# Antibody variants against a bacterial UPF0033 domain protein

The starting design is an antibody Fv with no reliably predicted position on its target, a bacterial UPF0033 domain-containing protein. All structures here, and all verdicts on whether a mutation strengthens, weakens or maintains binding, are computed rather than measured.

Target sequence: MAHKQLDVRGEICPYPMMKTVQALKRLKADDDGLEVITDHAPALETIPTQAVRLGFAAQIEEIGSPEWRITLTRSR

Starting design: VH: QVQLVQSGAEVKKPGASVKVSCKASGYTFTDSLMHWVRQAPGQGLEWMGRILIQFNLIKYAPRLQDRVTMTRDTSTSTVYMELSSLRSEDTAVYYCAREENLEIKYWGQGTTVTVSS VL: DVVMTQSPLSLPVTLGQPASISCKSSQSLQLGFPMYLLNWFQQRPGQSPRRLIYEASKRDSGVPDRFSGSGSGTDFTLKISRVEAEDVGVYYCMQSLQEPFTFGQGTRLEIK

Folding the sequences together gives this model.
Amino acid sequence: MAHKQLDVRGEICPYPMMKTVQALKRLKADDDGLEVITDHAPALETIPTQAVRLGFAAQIEEIGSPEWRITLTRSR
Amino acid sequence: QVQLVQSGAEVKKPGASVKVSCKASGYTFTDSLMHWVRQAPGQGLEWMGRILIQFNLIKYAPRLQDRVTMTRDTSTSTVYMELSSLRSEDTAVYYCAREENLEIKYWGQGTTVTVSS
Amino acid sequence: DVVMTQSPLSLPVTLGQPASISCKSSQSLQLGFPMYLLNWFQQRPGQSPRRLIYEASKRDSGVPDRFSGSGSGTDFTLKISRVEAEDVGVYYCMQSLQEPFTFGQGTRLEIK
């Protein structure tokens, strides 16, 4: 199974977080999770915080400057 | 079967500190966010703050941020809340709480802290 | 801070009759359409709070269907269609959109 992808580069608060929450709530049961690409540094706190509240664990990888991949995987 | 079990009641003098523990079970502790909420006798509920366990990211209520400290121990699945410089108005039941679906659902049994001279 | 205002603060109700509690927020609780981060708790005497309603209108599992939540934006309502003796307690609304999370003052429901 693969993570669905969401690219929110160019967006600033609150839109990276809002779009991520909406995408997580639309995931089907057999989707592993979501990969979010952002260039907005505040999203590195707001996205993991909301994702954990929805039952997803977060991993953050810097993939450029200023670009990050936030991988959100269902928690057990 | 989510369970939050808190440490026992405490009696403290003004100016002292108190540290309340909350041991979690029935879910993946490190993939969670824990809240603390207190309730003075006969009063409503006051949110004190929360800790995002995995990243140790903490947000305190502004009214309390000078006096409250939240920590966690992942080896024991335990969250701690420490309140310093205690005053009589800090007498309350202190709850740890966990969310489900973006909103608090699971509450510990509460820890009564009494501050009296 | 988001201010949450409940009314009434005291609600005496005859057994078997409906009850209604209002909660108003100082700003919108909308996270996304149609999602509102407003929940309702019941606190029975001597107990920890119990969640009844989340996302303004969704009933938690194990909560009797006589409890219902409604509202949008800044105006929310908890209704009990037929009050039972076990419903005695204090009811709180809470917003979980913006930190610090804030509660209404509470509504004490009593059987008269």
């Amino acid at each position: 199974m693969a993570h669905k992808q969401l690219d929110v580069r160019g967006e600033i608060c609150p839109y990276p977080m809002m779009k991520t929450v909406q995408a997580l709530k639309r995931l089907k049961a057999d989707d592993d999770g979501l990969e979010v690409i952002t260039d907005h540094a505040p999203a590195l706190e707001t996205i993991p915080t909301q994702a954990v509240r929805l039952g997803f664990a977060a991993q953050i990888e810097e993939i450029g400057s200023p670009e990050w991949r936030i991988t959100l995987t269902r928690s057990r | 079967q989510v369970q939050l079990v808190q440490s026992g009641a405490e009696v403290k003098k003004p100016g002292a500190s108190v540290k309340v523990s909350c041991k979690a079970s029935g879910y993946t502790f490190t993939d969670s966010l824990m809240h603390w909420v207190r309730q003075a006798p006969g009063q409503g509920l006051e949110w004190m703050g929360r800790i995002l366990i995995q990243f140790n990211l903490i947000k305190y209520a502004p009214r309390l941020q000078d006096r409250v400290t939240m920590t966690r121990d992942t080896s024991t699945s335990t969250v701690y809340m420490e309140l310093s410089s205690l005053r009589s108005e800090d007498t309350a039941v202190y709850y740890c709480a966990r969310e489900e679906n973006l909103e608090i659902k699971y509450w510990g049994q509460g820890t009564t802290v009494t501050v009296s001279s | 801070d988001v201010v949450m205002t409940q009314s009434p603060l005291s609600l005496p109700v005859t057994l078997g009759q409906p009850a209604s509690i209002s909660c108003k927020s100082s700003q919108s609780l909308q996270l996304g359409f149609p999602m509102y981060l407003l929940n309702w708790f019941q606190q029975r005497p001597g107990q920890s709070p119990r969640r009844l309603i989340y996302e303004a209108s969704k009933r938690d599992s194990g909560v009797p269907d006589r409890f219902s939540g409604s509202g949008s934006g800044t105006d929310f309502t908890l209704k009990i269609s037929r009050v039972e003796a076990e419903d005695v307690g204090v009811y709180y609304c809470m917003q979980s959109l913006q930190e610090p999370f804030t509660f209404g003052q509470g509504t004490r429901l009593e059987i008269k």

Binder residues are marked HC (heavy chain) or LC (light chain) and numbered sequentially along each chain. Each trial modifies the incumbent, the best design so far, and is compared with it.

## Trial 1

The mutations are tyrosine in place of HC Glu99 in CDR-H3 and tyrosine in place of LC Ser96 in CDR-L3. Neither old residue has an assignable partner. The variant ranks worse. Its placement is also uncertain, so contacts cannot explain the result.

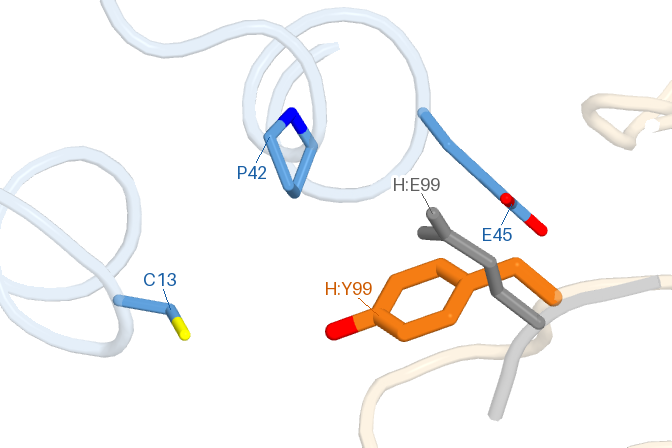
Tyrosine (new, orange) in place of HC Glu99 (old, gray) is shown with target Cys13, Pro42 and Glu45 (blue), the old binder laid onto the new pose. In every panel, a dashed line is a polar contact in that particular model; a bond that most other predictions lack is treated as absent in the text.

## Trial 2

Valine goes in place of HC Phe55 in CDR-H2, and aspartate in place of HC Glu103 in CDR-H3, shortening two side chains whose contacts are unknown. This pair is inferior by the score, and the binding geometry stays unresolved.

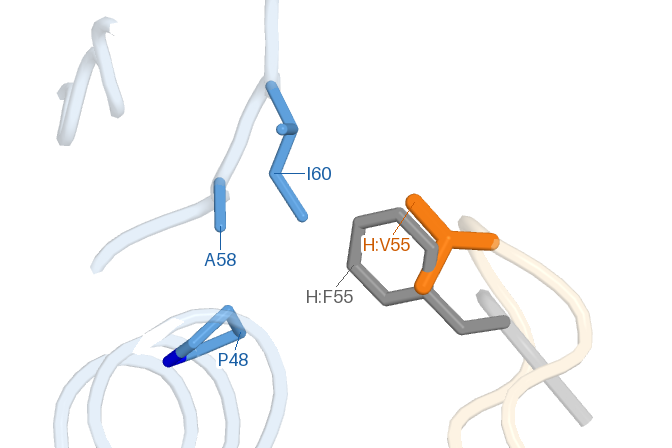
Valine in place of HC Phe55 is shown with target Pro48, Ala58 and Ile60.

## Trial 3

Glutamine in place of HC Glu99 removes a charge, while valine in place of LC Leu31 trims a side chain in CDR-L1. Together they are predicted to be harmful. No dependable interface emerges to show why.

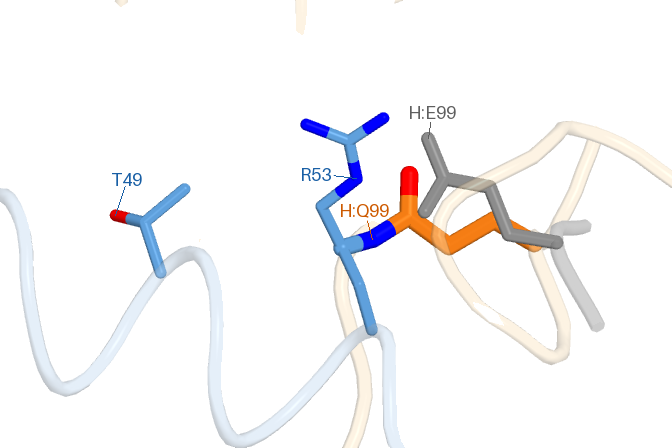
Glutamine in place of HC Glu99 appears with target Thr49 and Arg53.

## Trial 4

Glycine in place of HC Asn101 removes an amide side chain from CDR-H3. The variant ranks worse and still has no settled position on the target.

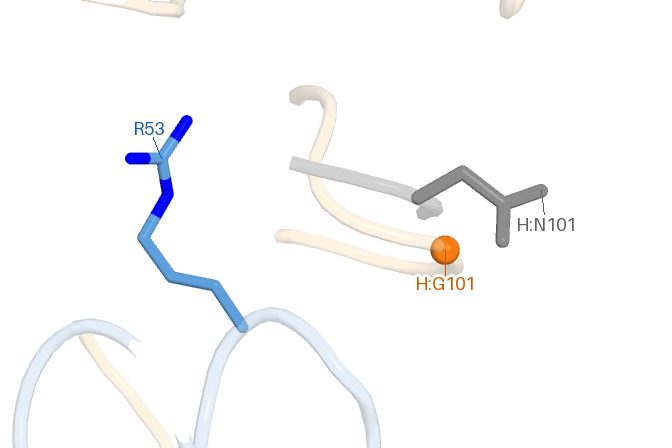
Glycine in place of HC Asn101 is drawn with target Arg53.

## Trial 5

Further along CDR-H3, glycine goes in place of HC Glu103, whose partners are likewise unknown. The variant is far superior by the score and becomes the incumbent.

An interface can now be read. HC Gly103 only grazes the target's helical Arg53, but HC Glu99 forms a salt bridge with that arginine, and the backbones of HC Asn101 and HC Leu102 hydrogen-bond to it. The benefit is probably indirect: losing the acidic side chain, or gaining backbone freedom at this particular spot, may let the loop fit around the arginine.

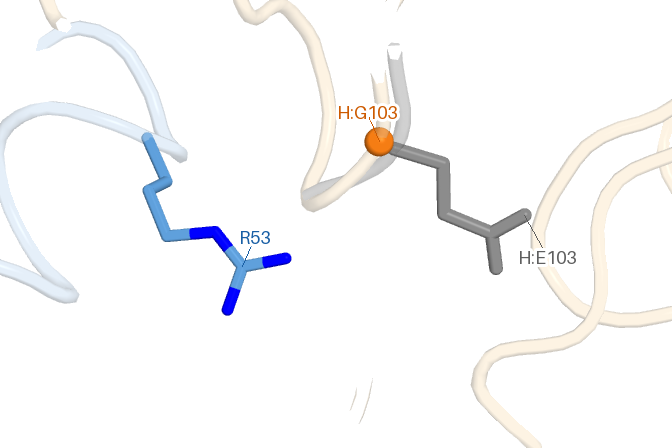
Glycine in place of HC Glu103 is shown with target Arg53.

## Trial 6

This trial puts valine in place of HC Gln54 in CDR-H2 and tryptophan in place of LC Met35 in CDR-L1. The glutamine hydrogen-bonds to the backbone of target Ala58, and the methionine rests against target Lys25. The pair is predicted to be harmless, ranking about the same, and is not kept.

The valine has no consistent partner, while the tryptophan reaches target Lys25 and Arg26. HC Asp31 gains contact with target Ala57, and HC Leu33 with target Thr49. LC Leu31 shifts from target Met17 to Val21, and LC Phe33 leaves target Gln22. Gains and losses may roughly cancel.

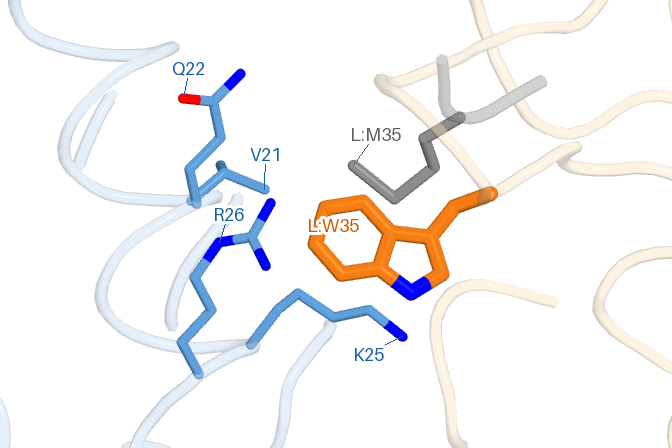
Tryptophan in place of LC Met35 appears with target Val21, Gln22, Lys25 and Arg26.

## Trial 7

Glycine goes in place of HC Leu52, a CDR-H2 residue lying against target Thr49 and Val52, and glutamine in place of HC Glu99, the salt-bridge partner of target Arg53. The variant ranks far worse and can no longer be placed reliably. Lost nonpolar packing, lost charge pairing or both could be responsible.

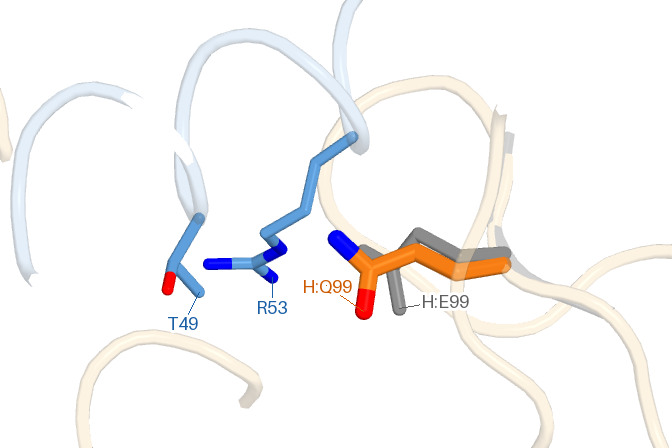
Glutamine in place of HC Glu99 is shown with target Thr49 and Arg53, the variant laid onto the earlier design's pose.

## Trial 8

The mutations are methionine in place of HC Ser32 in CDR-H1 and aspartate in place of HC Leu102. The serine brushes target Val52, while the leucine lies against target Arg53 and Leu54 and makes backbone hydrogen bonds to the arginine. The combination is predicted to be very harmful, and the pose becomes uncertain. A carboxylate may suit the leucine's packed site poorly, or methionine may crowd the helix.

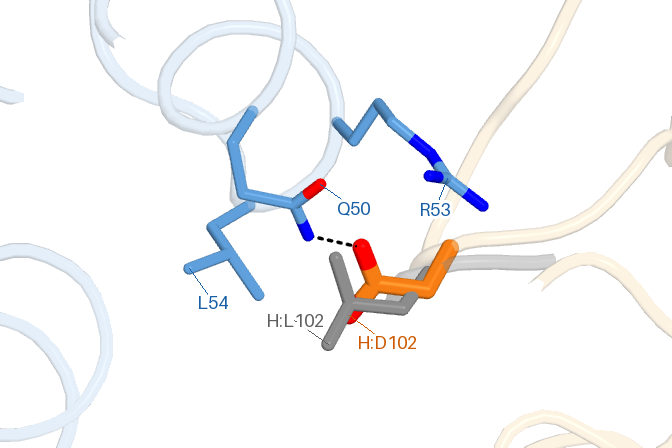
Aspartate in place of HC Leu102 is drawn with target Gln50, Arg53 and Leu54.

## Trial 9

Lysine in place of HC Arg50 in CDR-H2 accompanies tyrosine in place of LC Ser96. The old arginine skims target Glu45 and Thr49, and the serine's backbone hydrogen-bonds to target Arg53. By the score, this variant is far inferior, and it has no trustworthy pose. A bulky ring may not fit beside the target arginine, though the lysine could also contribute.

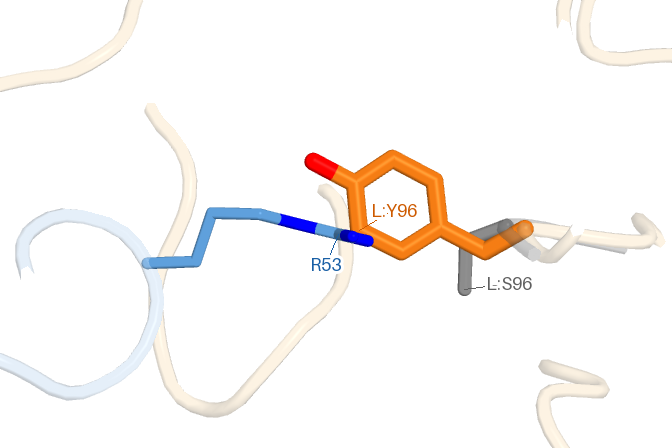
Tyrosine in place of LC Ser96 appears with target Arg53, the variant overlaid on the earlier design's pose.

## Trial 10

Glycine goes in place of HC Leu33, a CDR-H1 residue pressed against target Arg53. This single mutation ranks far worse and leaves the binder without a clear position. The leucine probably supplies a nonpolar wall for the arginine's long side chain, which glycine cannot.

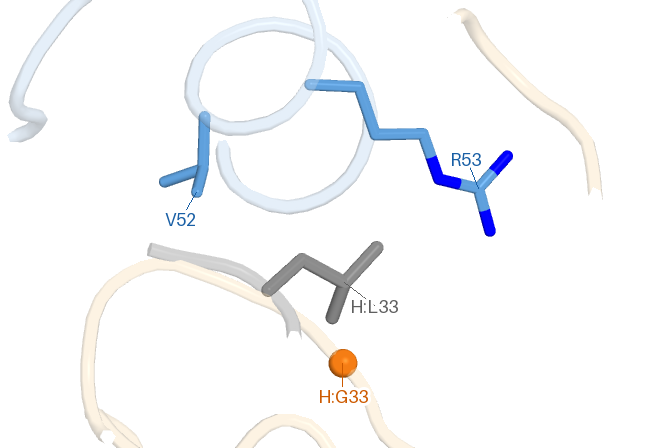
Glycine in place of HC Leu33 is shown with target Val52 and Arg53.

## Trial 11

This trial pairs glutamate in place of HC Asn101 with lysine in place of LC Gly32 in CDR-L1. The asparagine shares a backbone hydrogen bond with target Arg53, and the glycine just reaches target Met18. The pair is predicted to be strongly harmful.

HC Glu101 keeps only marginal contact with the arginine, and LC Lys32 sits near the like charge of target Arg26. HC Asp31 loses its hydrogen bond to target Ser75, and LC Phe33 its contact with target Gln22. Repulsion and a disturbed CDR-H3 are both plausible causes.

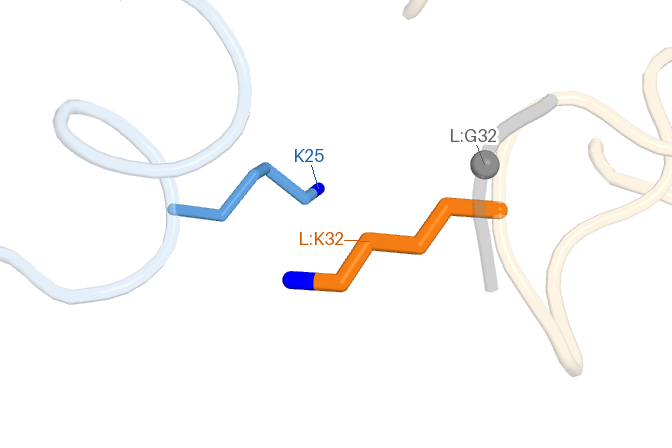
Lysine in place of LC Gly32 is drawn with target Lys25, the old binder laid onto the new pose.

## Trial 12

The sole mutation is arginine in place of LC Ser96, whose backbone bonds to target Arg53. The result is far inferior by the score, with no dependable pose. Charge repulsion may contribute, but crowding would also fit the result with tyrosine in trial 9.

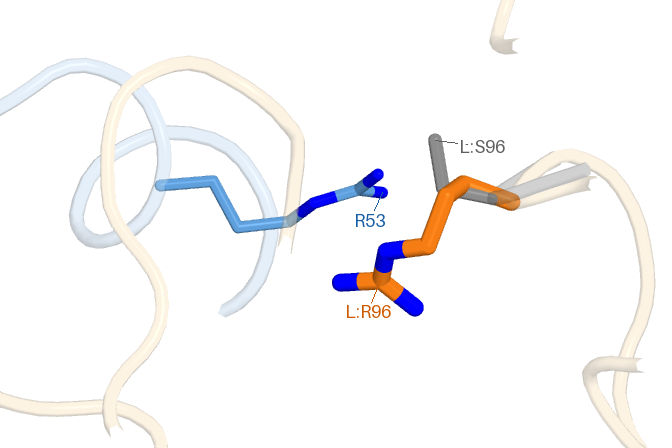
Arginine in place of LC Ser96 appears with target Arg53.

## Trial 13

Asparagine goes in place of HC Leu52, which covers target Thr49 and Val52, and glutamate in place of LC Gly32, which lightly touches target Met18. The variant ranks far worse, and its placement is unresolved. A small polar amide may replace the leucine's packing poorly, or LC position 32 may not tolerate a long side chain of either charge.

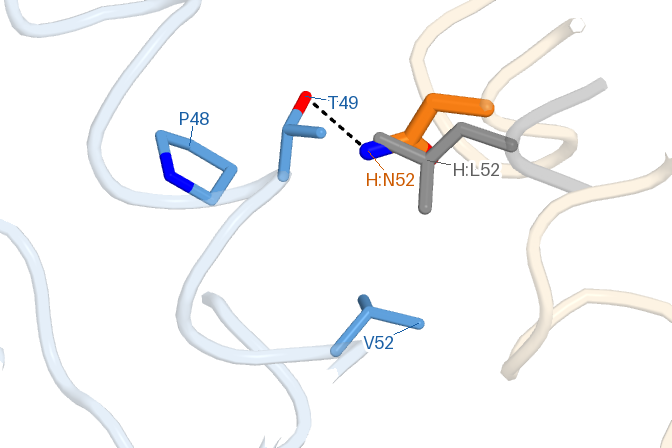
Asparagine in place of HC Leu52 is shown with target Pro48, Thr49 and Val52.

## Trial 14

Serine in place of HC Leu52 comes with arginine in place of HC Glu100 in CDR-H3. The leucine meets target Thr49 and Val52, while the glutamate hardly contacts target Arg53. These mutations are predicted to be very harmful, and no reliable interface remains. Serine offers little packing surface, and the charge reversal may repel the target arginine, but the effects cannot be separated.

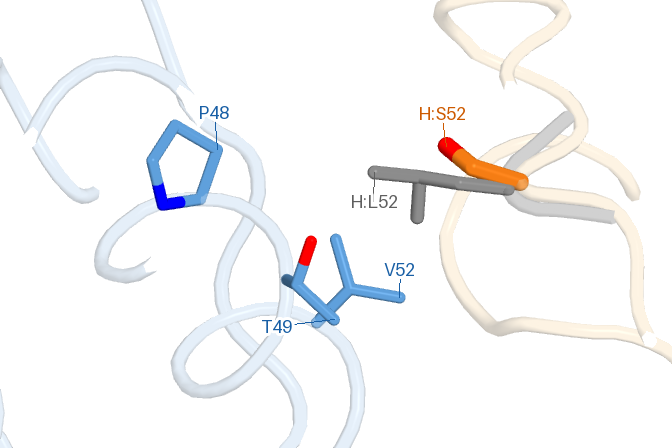
Serine in place of HC Leu52 appears with target Pro48, Thr49 and Val52, the variant laid onto the earlier design's pose.

## Trial 15

Both mutations lie in CDR-H2: tyrosine in place of HC Leu52, next to target Thr49 and Val52, and isoleucine in place of HC Leu57, which leans on target Glu45. The variant ranks better, and both are carried forward.

HC Tyr52 keeps the leucine's contacts, extends over target Pro48 and hydrogen-bonds to that proline's backbone. HC Ile57 still meets target Glu45. HC Leu33 gains contact with target Val52, while HC Leu102 loses its bond to the backbone of target Arg53. The tyrosine's broad ring and added bond plausibly explain the gain, although neither mutation is tested alone.

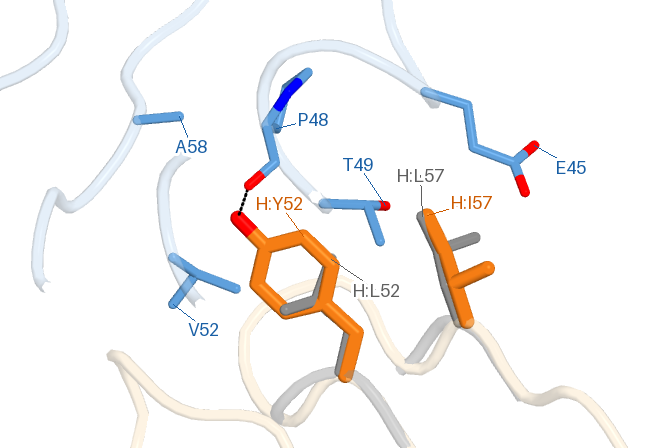
Tyrosine in place of HC Leu52 and isoleucine in place of HC Leu57 are drawn with target Glu45, Pro48, Thr49, Val52 and Ala58.

## Trial 16

Tyrosine goes in place of HC Asp31 in CDR-H1, and aspartate in place of HC Glu99. The old aspartate touches target Ala57 and Ser75 and hydrogen-bonds to the serine, while the glutamate pairs with target Arg53. The variant is superior by the score and becomes the incumbent.

HC Tyr31 lies against the same residues without the hydrogen bond, and HC Asp99 preserves the salt bridge. LC Phe101 now contacts target Arg53, while LC Ser96 loses its bond to it. The ring may pack more fully, or the shorter acid may seat the arginine better, so neither can be credited alone.

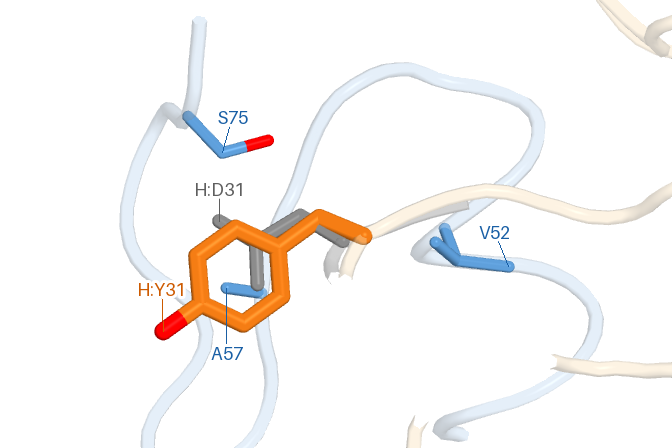
Tyrosine in place of HC Asp31 is shown with target Val52, Ala57 and Ser75.

## The best design

The trial 16 variant is best overall, ranking far better than the start with a confidently predicted interface. It carries HC Tyr31, Tyr52, Ile57, Asp99 and Gly103, with the LC unchanged.

Final design: VH: QVQLVQSGAEVKKPGASVKVSCKASGYTFTYSLMHWVRQAPGQGLEWMGRIYIQFNIIKYAPRLQDRVTMTRDTSTSTVYMELSSLRSEDTAVYYCARDENLGIKYWGQGTTVTVSS VL: DVVMTQSPLSLPVTLGQPASISCKSSQSLQLGFPMYLLNWFQQRPGQSPRRLIYEASKRDSGVPDRFSGSGSGTDFTLKISRVEAEDVGVYYCMQSLQEPFTFGQGTRLEIK

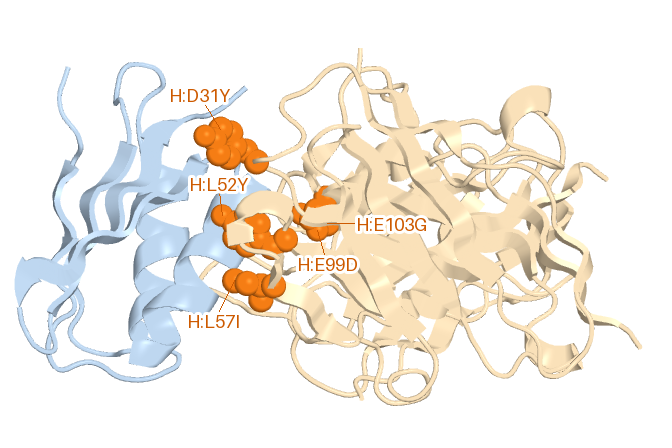
The whole final complex shows the target in pale blue, the binder in pale orange and side chains that differ from the start as orange spheres.

## What this target wants

The predictions favor a binder that surrounds target Arg53. An acid at HC position 99 pairs with its charge, nonpolar HC Leu33, HC Leu102 and LC Phe101 pack around it, and the backbones of HC Asn101 and Leu102 supply hydrogen bonds. Glycine at HC position 103 gives the clearest single gain, probably through loop shape.

Nearby, the favored design has a large side chain at HC position 52, with tyrosine covering target Pro48, Thr49 and Val52. HC Tyr31, Gln54 and Phe55 engage the target strand at Ala57 and Ala58, and HC Thr28 bonds to the backbone of target Arg76. On another helix, LC Leu31 meets target Met17 and Val21, and acidic LC Glu55 pairs with target Lys25.

The predictions disfavor glycine at HC position 33 or 101 and arginine at LC position 96. With less certainty, because the mutations come in pairs, they also argue against small residues at HC position 52, losing the acid at HC position 99, a charge at HC position 102, and long charged side chains at LC position 32.